# Designing a minibinder for a BrnT family toxin from Cyanophyceae

Target sequence: MARSRFYLDRLKSTSNVHFPIEMKYQWDNNKATGNLRKHGIDFADAVSIFKDDLAITIFDERFEEERYVTIGIDALGRVLVVVYTVRGDEIRLISARKATRKEQQQYQEG

Starting binder: EEEERWPTLITLRLRINGRTYYVIMVRPLEEDGEVLYLVIDPNGEERIYDEDEFRRLMRRLAAPAQ

Computed backbone of the complex, before any changes:
Amino acid sequence: MARSRFYLDRLKSTSNVHFPIEMKYQWDNNKATGNLRKHGIDFADAVSIFKDDLAITIFDERFEEERYVTIGIDALGRVLVVVYTVRGDEIRLISARKATRKEQQQYQEG
Amino acid sequence: EEEERWPTLITLRLRINGRTYYVIMVRPLEEDGEVLYLVIDPNGEERIYDEDEFRRLMRRLAAPAQ
Repeated sequence: MARSRFYLDRLKSTSNVHFPIEMKYQWDNNKATGNLRKHGIDFADAVSIFKDDLAITIFDERFEEERYVTIGIDALGRVLVVVYTVRGDEIRLISARKATRKEQQQYQEG
Repeated sequence: EEEERWPTLITLRLRINGRTYYVIMVRPLEEDGEVLYLVIDPNGEERIYDEDEFRRLMRRLAAPAQ
């Protein structure tokens, strides 16, 4: 059952707020090597798109493990398309590539 | 004050069937660090889901109309 949002307003920050919880980024090394060769994108660099507040994410349920596709700008100024899964606090990258011109246009339009 | 809120892990702006949802993943410090999903629907309604509930929601939202 879904929980009420009022828990967000009542949670008090304590001494441990100085050590924020962060998403964990993971990947298969063979996939990372292949992705770098095929697309020229290092997964370690690609994860910076998740700091982009303007990124657009699409949900793809056609696979046994649901996949997410995020179109966003990385720290290097590249608009990327990144495919990944999410479980708990873990994001596992599957592929990352530069956005096509049409996808860049879609990203710019919001 | 603002540090009273659950630490945010990530915020995703999701597009599903032409509708926009915001998914804010949080880790409440008191709940053994399990991730919760605050979902804001296109009408601005907010609900909190655990992981199993969230996955069921996403499948329901992505499913073709019956």

All structures here are computer models, and every verdict on binding is a prediction drawn from them rather than a measurement.

## Variant 1

What does L36F/E51Q/E53G do to the starting binder? Predicted affinity decreases sharply, and the starting design remains the current lead. In that design, helix residue E51 hydrogen-bonds to the backbone of target G88, while L36 and E53 only graze the target. The variant has no reliable pose, so the cause is unclear.

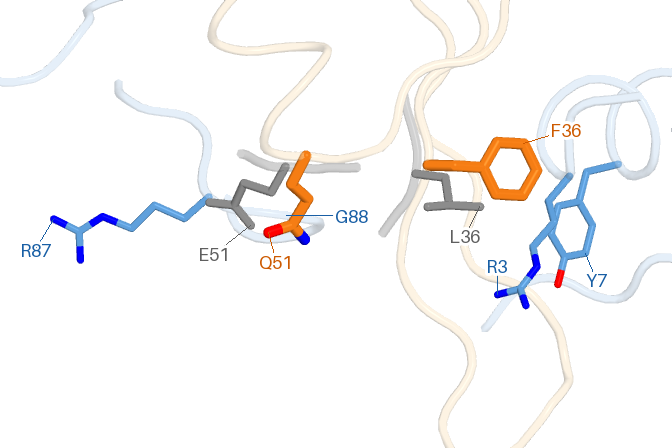
E51Q and L36F near target R3, Y7, R87 and G88, with old side chains gray, new ones orange and target residues blue. The close-ups each come from a single predicted structure, whose polar contacts are dashed; some don't hold up in repeat predictions, and the text doesn't count them.

## Variant 2

How does P7A/I10L, in the binder's first strand, fare? It is predicted to improve binding and becomes the current lead. A7 packs against target I21, where proline made no steady contact. L10 keeps isoleucine's hydrophobic partners, target M23 and F50, and binder L14 gains target I58. Removing proline may suit the strand, though neither change is tested alone.

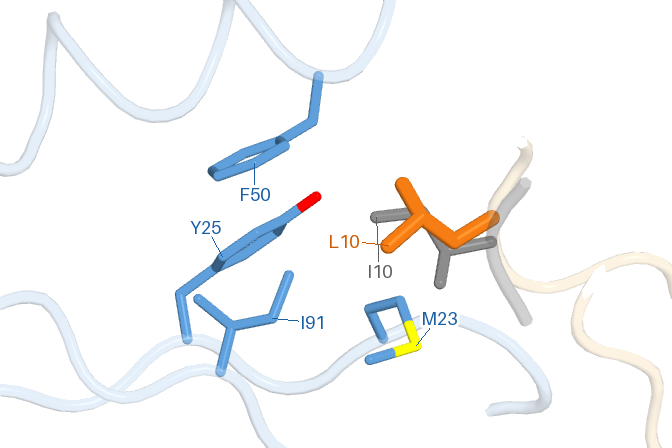
I10L beside target M23, Y25, F50 and I91.

## Variant 3

What follows from L29I/E46M/R55A? The variant ranks far lower than the current lead and cannot be placed with confidence. In the lead, loop residue L29 packs against target V17 and I21, E46 makes little contact, and helix residue R55 forms a salt bridge with target E66. Any of the changes could be responsible.

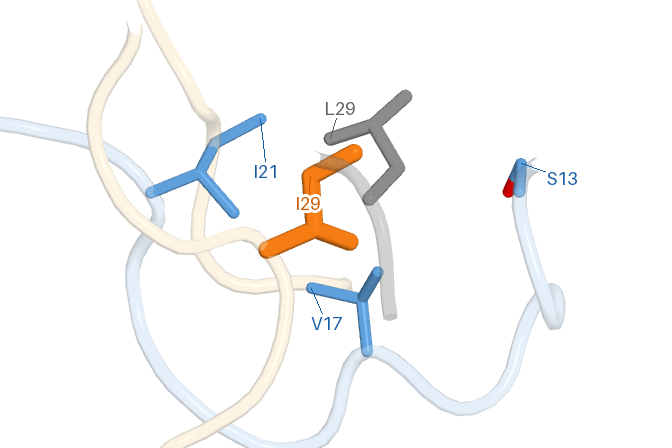
L29I laid onto the earlier pose, near target S13, V17 and I21.

## Variant 4

And E3D/L14V/R55V? Predicted affinity increases, making this the current lead. R55 had bonded to target E66 and the backbone of V86, but also sat near the positive target R87. V55 simply packs against E66, so relief of repulsion may offset the lost bonds.

In the first strand, V14 keeps target T57 but loses I58, while loop residue D3 makes no steady contact. The pose shifts: binder F54 meets target Y68, and binder R59 gains target F59 and the backbone of E64. No single change can take the credit.

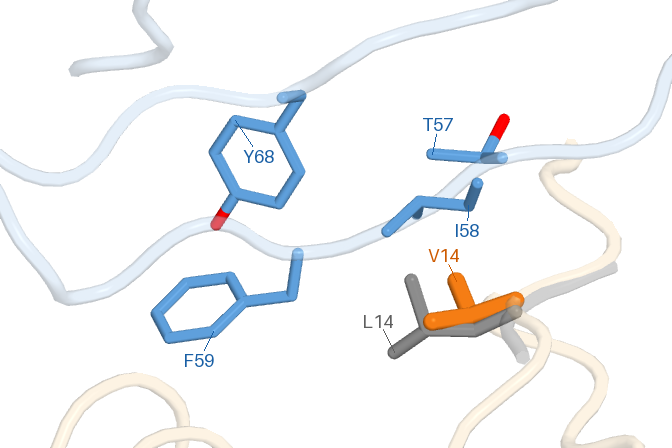
L14V beside target T57, I58, F59 and Y68.

## Variant 5

Does T8I/R15L/A62I help or hurt? It is expected to hurt. Strand residue I8 gains target L11, and helix residue I62 packs against target F59 and E61. L15 retains target I56 and T57 but lacks arginine's hydrogen bond to the backbone of G110. As the pose shifts, binder R59 loses target F59 and E64. These losses may outweigh the added packing.

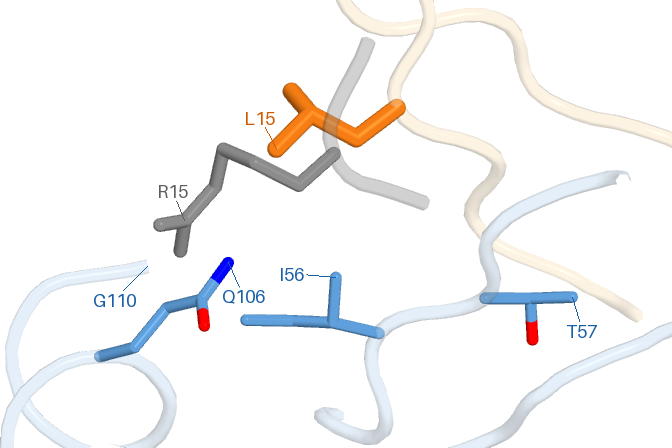
R15L near target I56, T57, Q106 and G110.

## Variant 6

What about L9F/L10V in the first strand? It is predicted to diminish binding greatly. F9 trades target E22 for D89, and the shorter V10 keeps target M23 but no longer reaches F50. The pose shifts, with new contacts near the binder's N-terminus. Leucine may fit this hydrophobic patch better at one or both positions.

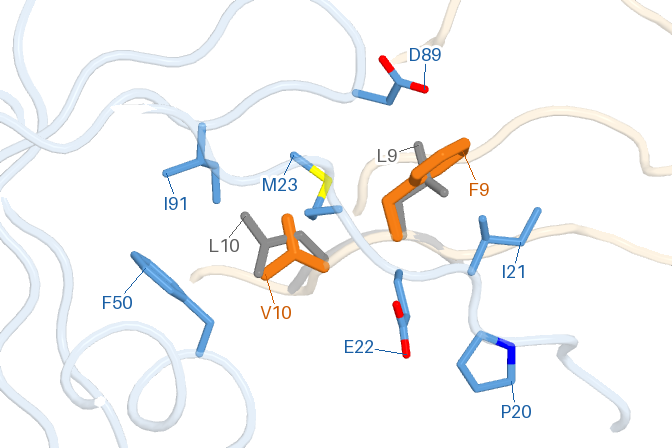
L9F and L10V near target I21, E22, M23, F50 and D89.

## Variant 7

Where does L12I/R13A/E31D rank? Far lower than the current lead. In a shifted pose, strand residue I12 packs against target T57, and loop residue D31 has no steady partner. A13 preserves the backbone pairing with T57 but loses arginine's hydrogen bond to the backbone of target L54. Alanine has no side-chain donor, which may explain part of the drop.

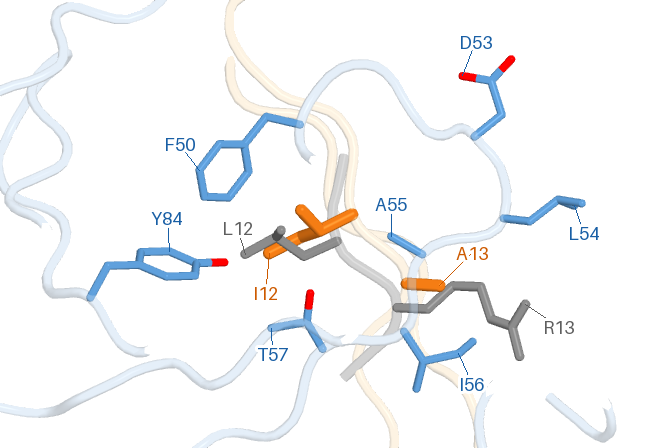
R13A and L12I near target L54, I56, T57 and Y84.

## Variant 8

What is the effect of R5Q/V35Y/L36F? Predicted affinity decreases. Loop residue R5 had packed along target L11, K12 and S13 and bonded to the K12 backbone; Q5 rests on target F19 instead. Y35 adds a hydrogen bond to target D89, and F36 reaches target Y7. However, the shifted binder loses packing on target E22, F50 and V86, which may matter more.

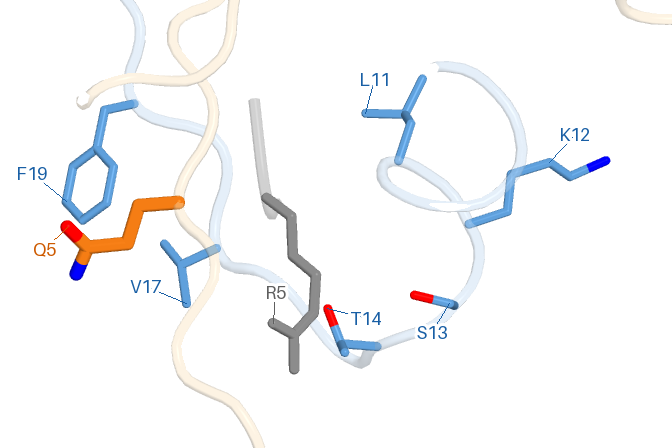
R5Q near target L11, K12, S13 and F19.

## Variant 9

How do the aromatic side chains of A7W/R27F/M58Y fare? They are predicted to impair binding severely, and no dependable pose emerges. In the current lead, A7 touches target I21, helix residue M58 touches target F59, and second-strand R27 bonds to target D89 and the backbone of P20. Phenylalanine cannot form that D89 salt bridge, and crowding is also possible.

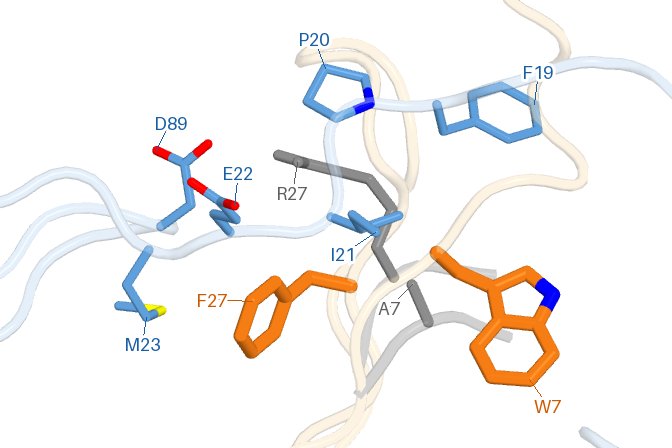
A7W and R27F laid onto the earlier pose, near target P20, I21 and D89.

## Variant 10

What happens with R15L/I48L/A62I? The variant ranks lower. Position 48, in the fourth strand, has no steady contact with either side chain. As in variant 5, I62 gains packing, L15 loses the bond to target G110, and binder R59 loses target F59 and E64. A new salt bridge from binder E51 to target R87 apparently fails to compensate.

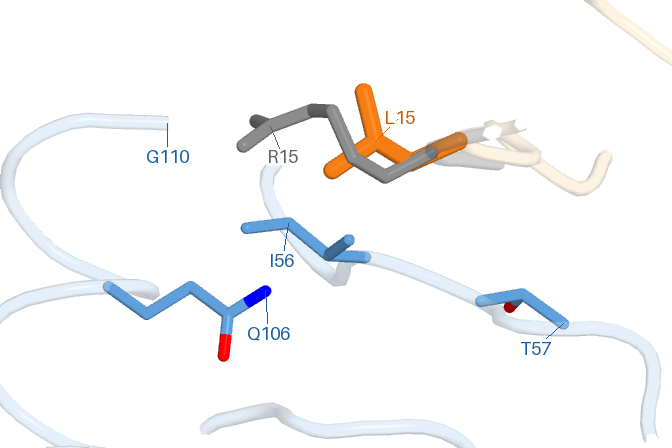
R15L beside target I56, T57, Q106 and G110.

## Variant 11

How does T20I/F54H compare with the current lead? It is expected to hurt binding. Second-strand position 20 stays clear of the target. In the helix, H54 hydrogen-bonds to target Y68, where phenylalanine had packed, and binder M25 loses target M23 and V86. This site may prefer a nonpolar ring to a polar bond.

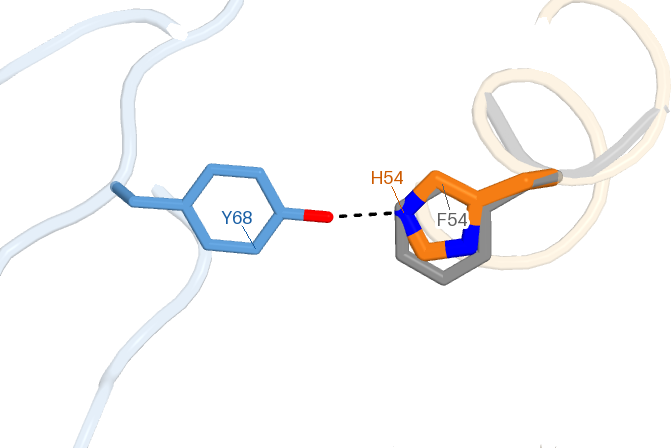
F54H beside target Y68, with the old binder laid onto the new pose.

## Variant 12

What comes of R13L/E46L/V55K? Predicted affinity decreases steeply, and the pose is uncertain. E46 hardly meets the target in the current lead. Leucine cannot supply R13's side-chain bond to target L54, and lysine restores a positive charge where arginine once sat near target R87. Either could contribute.

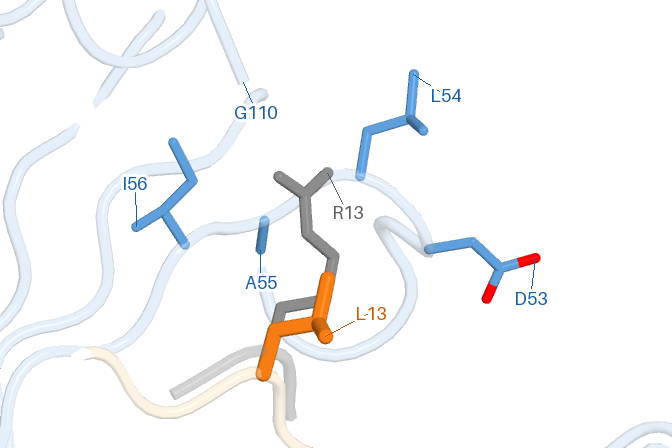
R13L near target D53, L54, A55 and I56.

## Variant 13

What does W6Y/F54H bring? It is predicted to diminish binding. W6, in the first strand, packs against target L8, whereas the smaller Y6 only brushes target F6 in a shifted pose. H54 again exchanges packing on target Y68 for a hydrogen bond, and binder M25 loses target V86. Reduced hydrophobic contact is a plausible cause.

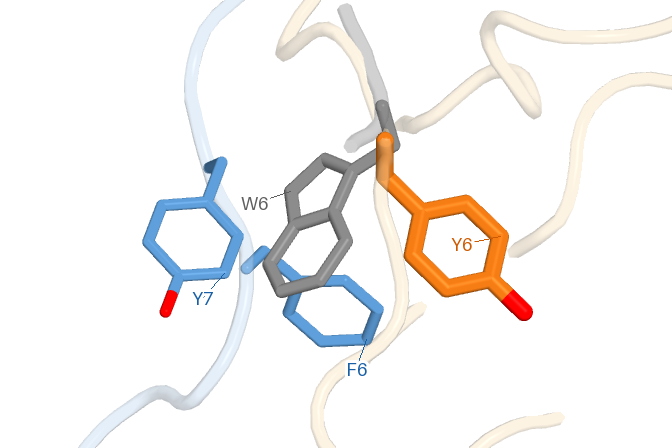
W6Y near target F6 and Y7, with the old binder laid onto the new pose.

## Variant 14

What if two strand residues shrink, as in R13S/M25A? The variant ranks much lower and has no trustworthy pose. Serine is probably too short to reach target L54 as R13 does. Alanine is likewise unlikely to fill M25's place against target M23 and V86.

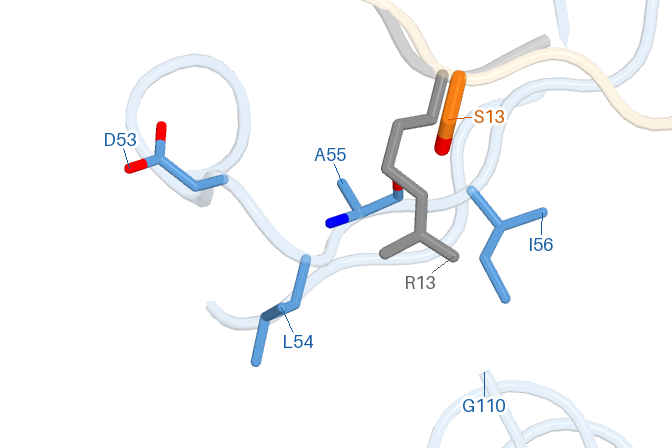
R13S laid onto the earlier pose, near target D53, L54, A55 and I56.

## Variant 15

How does R13V/V35I/L36M turn out? It is expected to hurt badly. I35 keeps valine's contacts with target G88 and D89, and position 36 stays off the target. In a shifted pose, V13 packs against target I56 and still pairs with T57, but the L54 bond is gone. Every variant replacing R13 ranks far lower, which suggests arginine matters, though other changes always come with it.

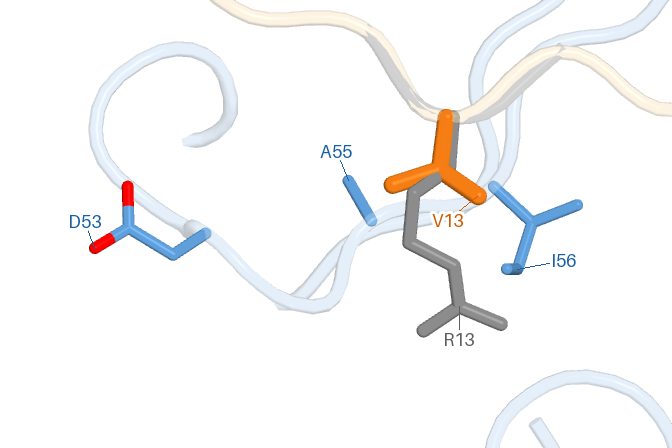
R13V near target D53, A55 and I56, with the old binder laid onto the new pose.

## Variant 16

What is the outcome of L12Q/L38M/R59Q? Predicted affinity decreases markedly. The pose shifts, Q12 hydrogen-bonds to target T57, T70 and Y84, and third-strand M38 reaches target L11. In the helix, Q59 hydrogen-bonds to target E66 but loses arginine's salt bridge there and its bond to the E64 backbone. The lost charge may be costly, as may shielding polar Q12 from water.

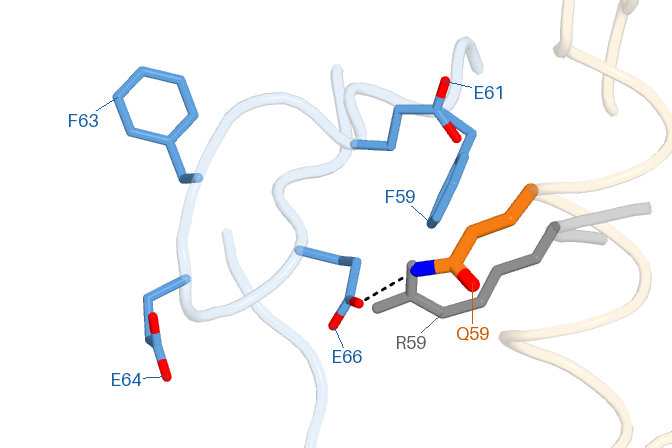
R59Q near target F59, E61, E64 and E66.

## Variant 17

How does R15L/F54H rank? Lower than the current lead. L15 again lacks the bond to target G110, H54 bonds to target Y68 instead of packing against it, and binder M25 loses target M23 and V86. Each change appears only in lower-ranked variants, although neither is tested alone.

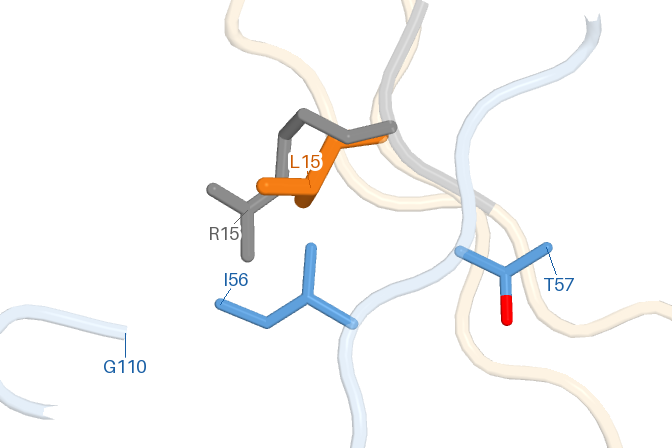
R15L near target I56, T57 and G110.

## What this target wants from a binder

The best design overall is variant 4, carrying E3D/P7A/I10L/L14V/R55V. It ranks far higher than the starting binder, and its interface is modeled with confidence.

Final binder: EEDERWATLLTLRVRINGRTYYVIMVRPLEEDGEVLYLVIDPNGEERIYDEDEFVRLMRRLAAPAQ

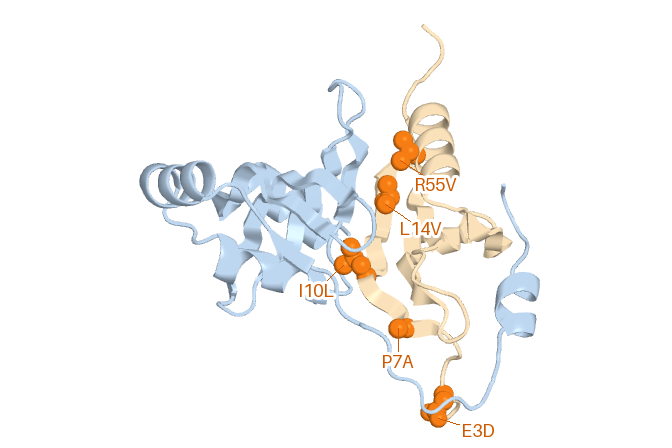
The final complex, with the target pale blue, the binder pale orange and side chains that differ from the start as orange spheres.

The predictions favor a first strand that pairs with target T57 through the backbones of binder R13 and R15, with these arginines also bonding to target L54 and G110. They favor hydrophobic packing from binder W6, A7, L9, L10, V14 and M25, especially around target I21, M23, F50 and V86. Binder R5 lies along target L11 to S13, and R27 supplies a positive partner for target D89.

In the binder's helix, the preferred pattern is a nonpolar ring at 54 against target Y68, valine at 55, methionine at 58 against target F59, and arginine at 59 facing target E66.

The models argue against replacing these arginines, putting histidine at 54, or shrinking W6, L10 or M25. Extra contacts alone do not ensure higher predicted affinity, especially when existing ones are lost. Because every variant combines changes, these preferences remain inferences.